An arginine at the start of a short helix marks this site on the target, an RxLR effector protein, with lysines and a small polar loop close by. The binder is a helical minibinder of 67 residues. All structures and outcomes here are computed, with effects on binding judged from a model's assessment of the interface rather than measured.

Target sequence: MAKKTPMQRVKEEYGSKEALAEKVLGVLDRPEDEEAVAAFENNVKTMSNRKLLRLWDAHQLMTSKFGTKAKLVDAITNARFKGGNEDYARKLGTFTLPRLLDVARQHNLIKISELPRL

Starting binder: MTRADKTALDNEMDDLADENGLSDRDRRRFLRGVRAINRKYAGLSKASVRRILLDFLAAFVAAVRAQ

The two are predicted to dock like this:
């Protein structure tokens, strides 16, 4: 089956790039420093359709399979370290969600077929 | 140009490649060129580099369509 382009998918599923960017902005970890917030928001708003879709699809998968980022981190941590590991969990907390989901796939917590594809 | 400027230009060119109907293979080839141009002309303004990138896009698309 012919695959929709990122532009077509954004238009058809979200209406506009701006609408999708607002959704992505609402689900990414925000910086605590008020001076960094404007740069963070500008970075999200200037992302390509392809990058925005990758982040949003990753969030939807995370929510569907794990519920929250914290639960995803805990699942990976416990797969690697029975009984947990606070330092490892903290390191995982610095990863982007697509990277976290790939680590989850490496530990067989999700199938490669479930990862977002663009 | 700043790092943010380079990222913004890369993102803009990715969207323009999509709008011009480039295949995934051709888009990746094009974006490698975009990153090289951003590095080569990092000392110029964002506006100047953007003009170079738009000329590159036009030439790249024309070459692909002539194949």

Each trial makes one mutation in the binder and is compared with the best design so far.

What happens with Asp15Gly? Asp15, in the binder's first helix, forms a salt bridge with target Lys17, rests against Ser48 and Asn49, and hydrogen-bonds to Asn49, including its backbone. The mutant is predicted to bind far worse, and the model cannot place it reliably. Removing the side chain probably removes a polar anchor.

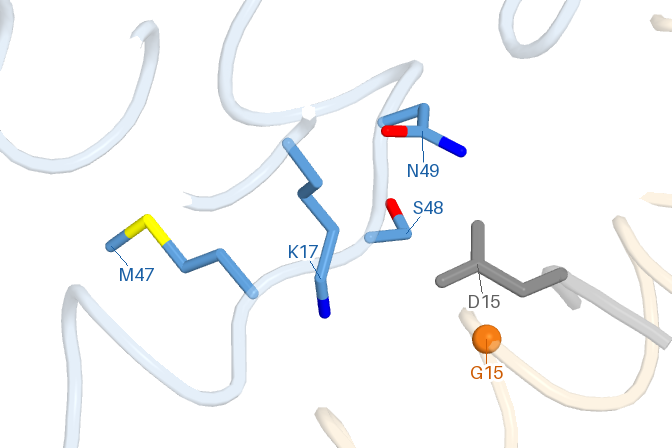
Asp15Gly near target Lys17, Met47, Ser48 and Asn49, with the old side chain in gray, the new residue in orange and target residues in blue. Throughout, dashed lines are the polar contacts of just the one model drawn; only those that persist from model to model count as bonds in the text.

How does Asp55Ser fare, in the third helix, where the aspartate makes no lasting contact with the target? It comes out ahead in the prediction and is kept. Serine makes no lasting contact either, so the interface offers no explanation.

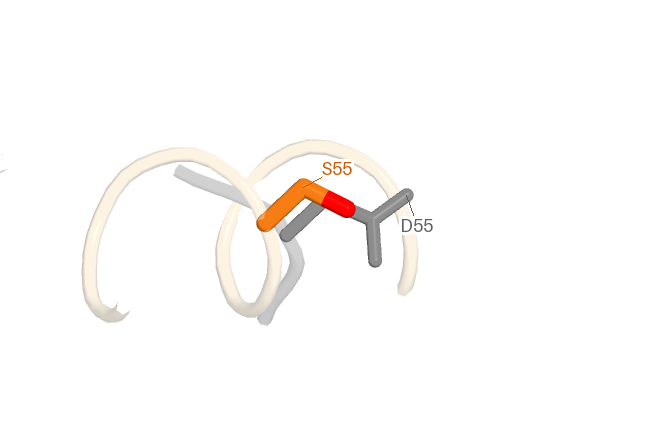
Asp55Ser, with no target residue near enough to draw.

What does Arg27Lys do? Arg27, in the second helix, lies against target Arg50 despite their shared positive charge. The mutation is computed to be strongly unfavorable. Lysine keeps the like charge nearby but loses the packing, and binder Asp14 loses its hydrogen bond to target Ser48, although binder Asp18 now touches target Thr5. Arginine's flat guanidinium group may fit against another arginine in a way lysine cannot.

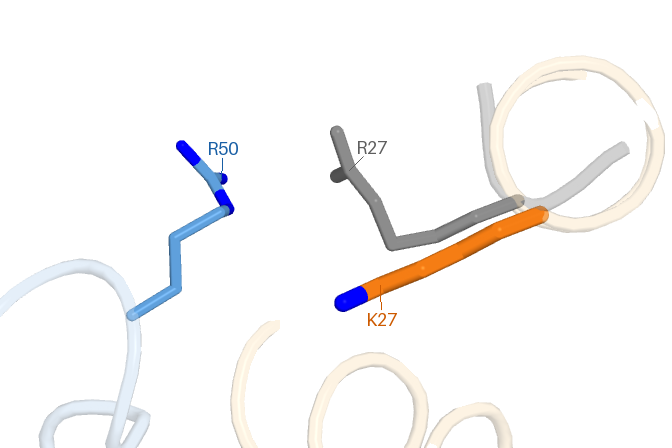
Arg27Lys beside target Arg50.

What follows from Asn11His? This first-helix asparagine hydrogen-bonds to target Lys51 and the Thr46 backbone, and packs against Met47, Ser48 and Lys51. The mutant falls far behind in the prediction. Histidine still touches Met47 and Ser48 but loses the hydrogen bonds, and binder Asp14 again loses its bond to Ser48. The ring probably cannot reproduce the small amide's geometry.

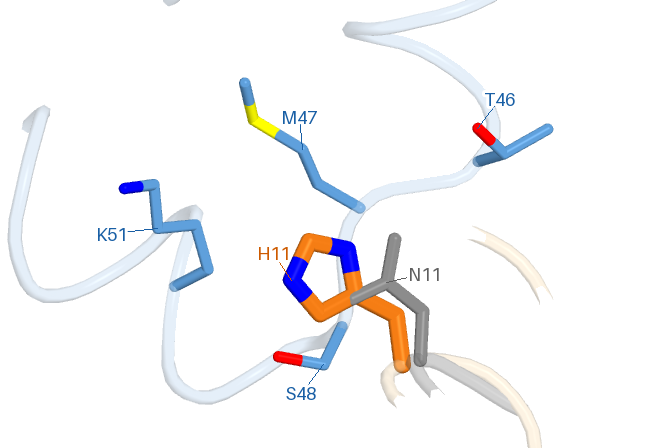
Asn11His with target Thr46, Met47, Ser48 and Lys51.

How does the complex respond to Asp18Tyr? Asp18, late in the first helix, touches target Pro6 and hydrogen-bonds to the Met7 backbone. Tyrosine is predicted to destabilize the complex greatly. It contacts target Thr5, Pro6 and Arg50, and binder Glu19 gains a hydrogen bond to Thr5, but the backbone bond disappears and binder Arg27 stops packing against Arg50. Added surface seems a poor substitute for a well-placed carboxylate.

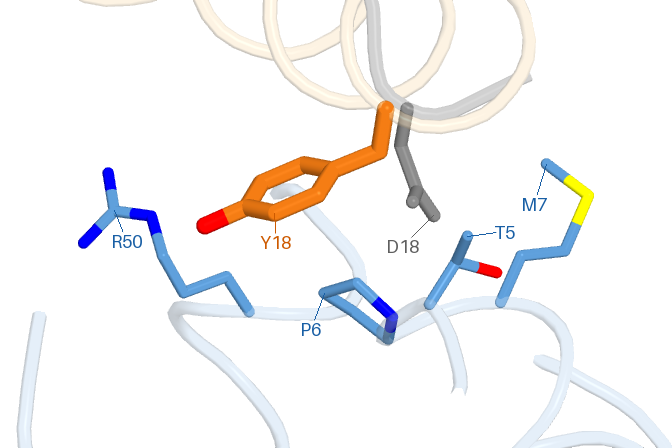
Asp18Tyr among target Thr5, Pro6, Met7 and Arg50.

And Asp18Gln, which puts a neutral amide where the aspartate meets target Pro6 and the Met7 backbone? Predicted binding is far worse, with no dependable bound arrangement. Polarity alone appears insufficient, so charge, length or both may matter.

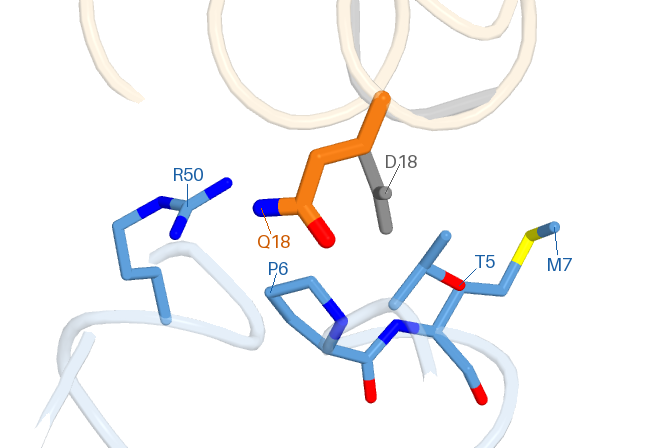
Asp18Gln laid onto the earlier design's pose, with target Thr5, Pro6, Met7 and Arg50.

What about Arg27Glu, which reverses the charge of the residue lying against target Arg50? It is computed to be unfavorable. Glutamate does form a salt bridge with Arg50. Binder Asp10 also pairs with target Lys51, Asp14 touches Arg50 and Asp18 hydrogen-bonds to target Thr5, while binder Asn11 loses contact with Ser48. Like lysine, glutamate lacks the arginine's packing, which may be worth more than opposite charge.

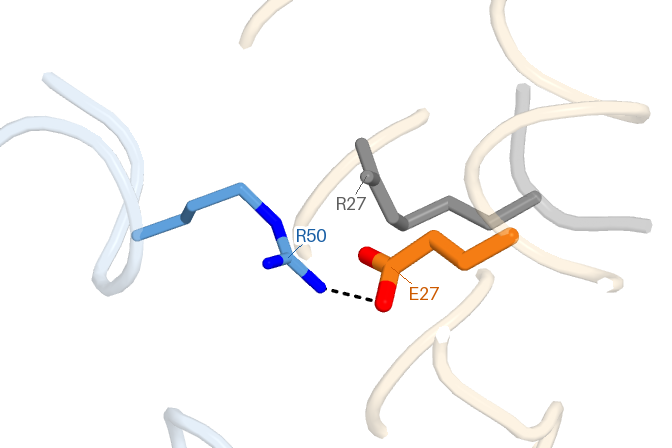
Arg27Glu next to target Arg50.

What is the effect of Ala8Glu, at a first-helix position with no consistent target contact? The mutation is predicted to stabilize the complex and is carried forward. Glutamate hydrogen-bonds to target Asn42 and lies against Thr46. The longer side chain apparently reaches polar partners that alanine cannot.

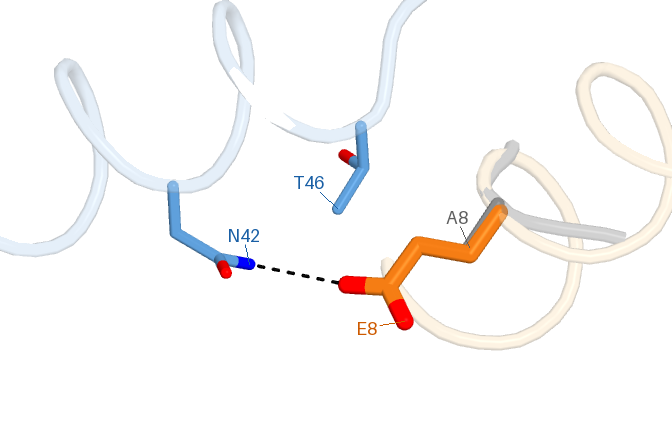
Ala8Glu with target Asn42 and Thr46.

How does Glu19Phe compare, given that this first-helix glutamate rests on target Met7? The prediction is essentially unchanged, and Glu19 stays. Phenylalanine touches the same methionine, so extra hydrophobic surface seems to add little.

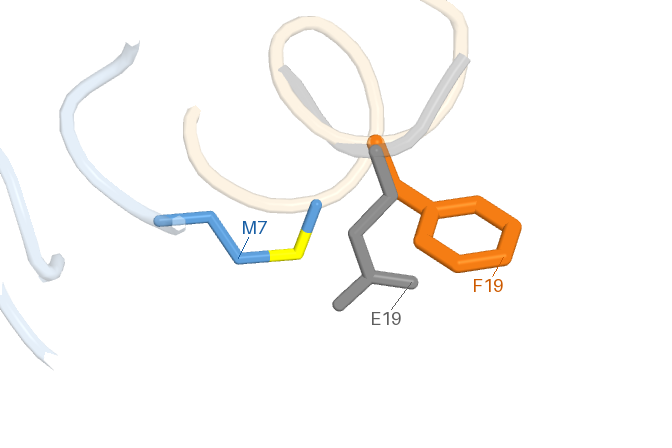
Glu19Phe beside target Met7.

What does Asp18Leu do, replacing the contacts to target Pro6 and the Met7 backbone with a nonpolar side chain? It comes out behind in the prediction. Leucine touches Pro6 and Arg50 but cannot make the backbone hydrogen bond. Binder Asn11 gains a bond to target Lys51, Glu19 gains one to Thr5, and Asp15 touches Met7, yet these apparently do not make up for the carboxylate.

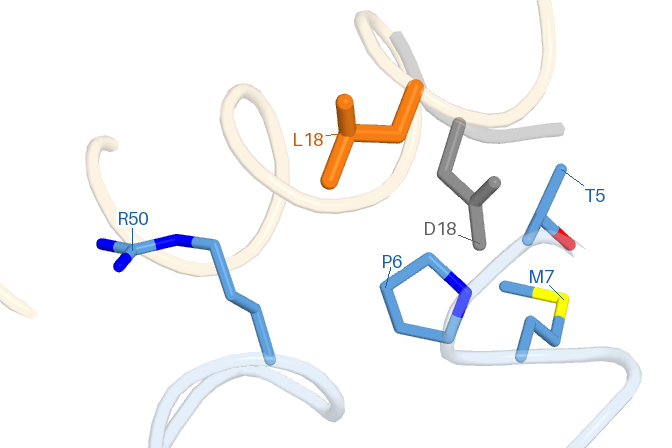
Asp18Leu with target Thr5, Pro6, Met7 and Arg50.

What happens with Asp14Glu? Asp14, in the first helix, touches and hydrogen-bonds to target Ser48 and forms a salt bridge with Arg50. The mutant is predicted to bind better and becomes the best design so far. Glu14 keeps the Ser48 contacts and now packs against Arg50, whose salt bridge passes to binder Asp18 as that residue gives up the Met7 backbone. Binder Asn11 bonds to target Lys51, and Glu19 to Thr5. The extra methylene may let this whole polar network settle more comfortably.

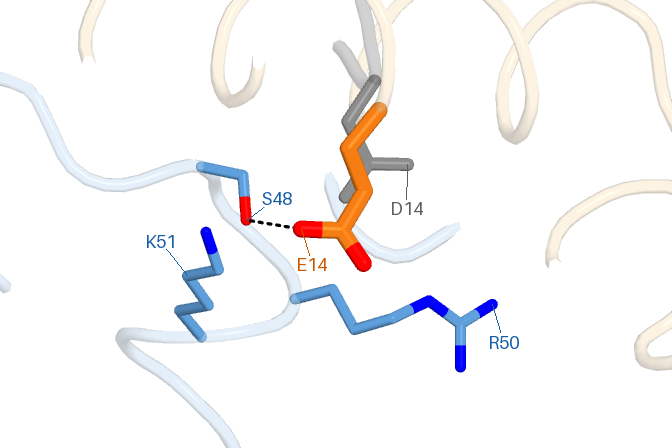
Asp14Glu with target Ser48, Arg50 and Lys51.

How does Asp18Leu fare in this setting, where the aspartate touches target Pro6 and pairs with Arg50? It is computed to be strongly unfavorable. Leucine contacts both residues, and binder Glu14 takes over the salt bridge. That replacement seems inadequate, suggesting that the charge is needed at position 18 itself.

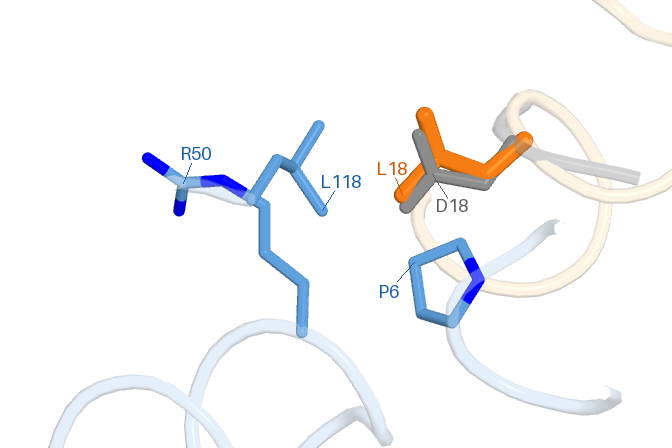
Asp18Leu with target Pro6, Arg50 and Leu118.

And Asp18Thr, a small polar residue in place of the aspartate that meets target Pro6 and Arg50? The mutant lands far behind in the prediction, without a trustworthy placement on the target. Threonine cannot form the salt bridge, and its branched shape may also suit the helix poorly.

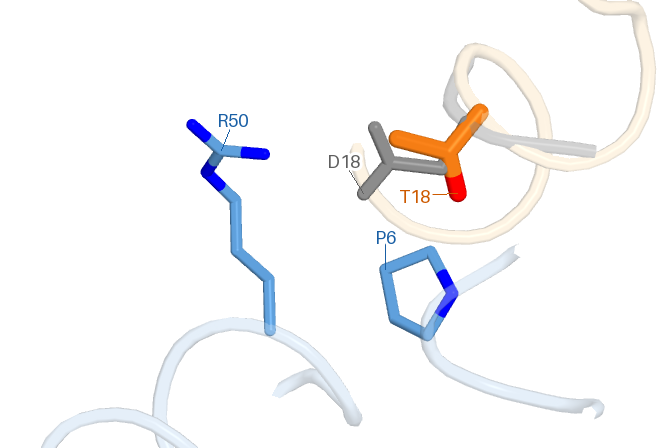
Asp18Thr near target Pro6 and Arg50.

What of Asp18Glu, which lengthens the acid facing target Pro6 and Arg50? It is predicted to bind worse, though less severely than leucine or threonine in this design. Glutamate keeps the Pro6 contact and the salt bridge, and binder Glu14 and Asp24 also pair with Arg50, but binder Glu19 loses touch with target Thr5. Length evidently matters along with charge.

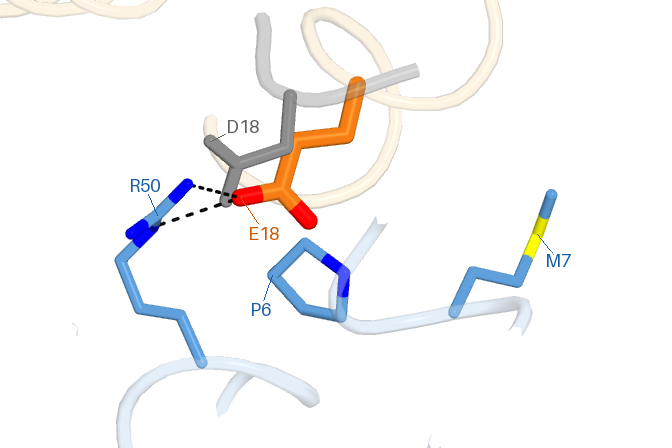
Asp18Glu with target Pro6, Met7 and Arg50.

What does Asp15Asn do, keeping the shape but not the charge of the residue that engages target Lys17, Ser48 and Asn49? It is predicted to destabilize the complex severely, and no reliable binding position emerges. Together with the glycine result, this points to the carboxylate, probably for both its salt bridge and its ability to accept hydrogen bonds.

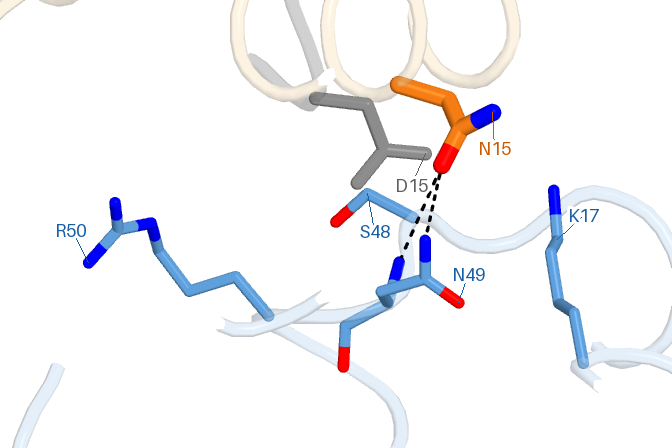
Asp15Asn near target Lys17, Ser48, Asn49 and Arg50.

How does Arg27Glu fare with Glu8 and Glu14 present, while the arginine still lies against target Arg50? Predicted binding is far worse. Glu27 and binder Asp24 both form salt bridges with Arg50, but the arginine's packing is again lost. Another acid may also crowd the negative charges already gathered there.

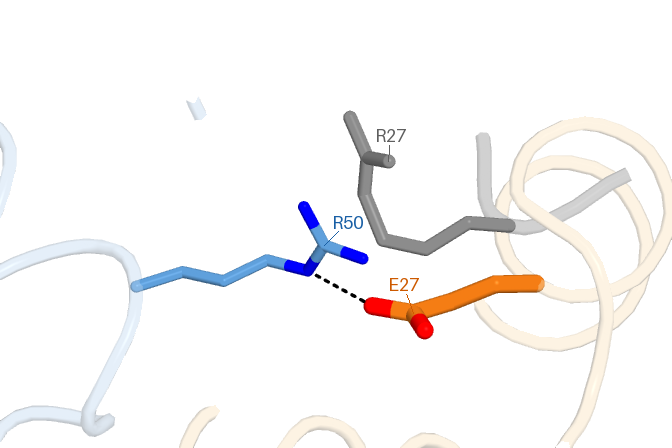
Arg27Glu facing target Arg50.

What follows from Glu19Asp, now that the glutamate hydrogen-bonds to target Thr5 and touches both Thr5 and Met7? The prediction comes out about level, and the mutation is not adopted. Aspartate keeps only the Met7 contact, so the link to Thr5 probably contributes little.

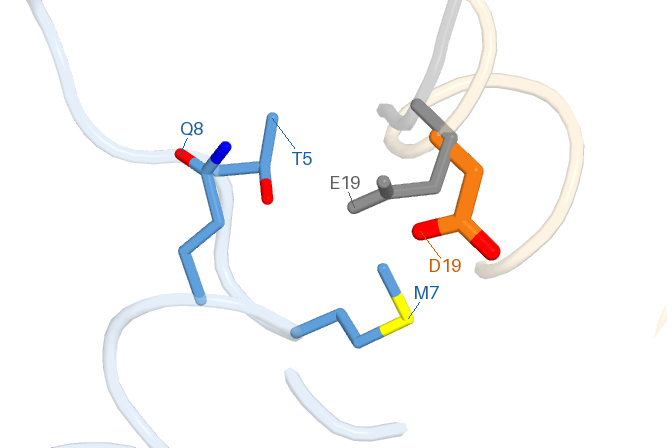
Glu19Asp with target Thr5, Met7 and Gln8.

What is the effect of Asp5Thr, early in the binder's first helix, where the aspartate has no persistent target contact? It is computed to be roughly neutral, and Asp5 remains. The threonine also stays clear of the target, consistent with a position outside the interface.

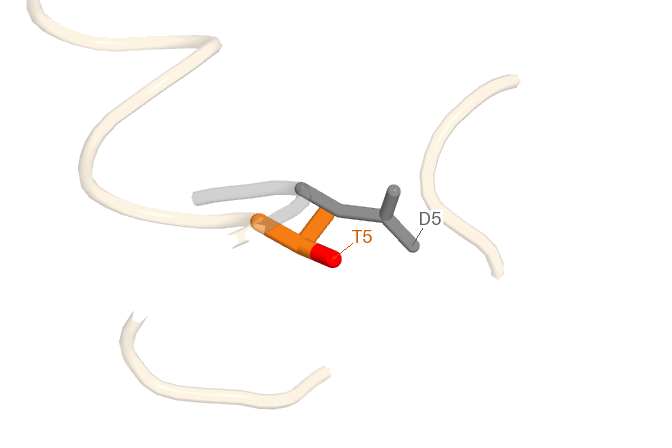
Asp5Thr, with no target residue close enough to show.

The best design overall carries Ala8Glu, Asp14Glu and Asp55Ser. It is predicted to bind far better than the starting binder, and its interface is modelled with confidence.

Final binder: MTRADKTELDNEMEDLADENGLSDRDRRRFLRGVRAINRKYAGLSKASVRRILLSFLAAFVAAVRAQ

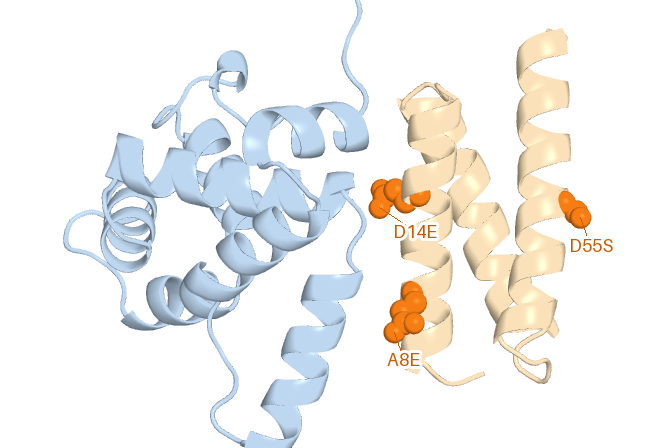
The final complex, with the target in pale blue, the binder in pale orange and side chains that differ from the start as orange spheres.

For this target, the predictions favor a largely acidic helix face with closely matched side-chain lengths. Binder position 15 calls for aspartate against target Lys17 and Asn49, and position 18 for aspartate against Pro6 and Arg50. Position 11 suits asparagine, bonding to the target's Thr46 backbone and Lys51. Glutamate is preferred at position 14, for Ser48 and Arg50, and at position 8, for Asn42 and Thr46. Binder Asp10 also pairs with Lys51, although it was never varied. From the second helix, arginine at position 27 is favored against target Arg50 despite the like charge.

Binder positions 5 and 19 tolerate the changes tried, and serine at 55 helps for reasons the contacts do not reveal. The predictions argue against removing the charge at 15 or 18, lengthening the side chain at 18, placing histidine at 11, or trading Arg27 for lysine or glutamate. An added salt bridge or a larger nonpolar contact is no assurance of better predicted binding here.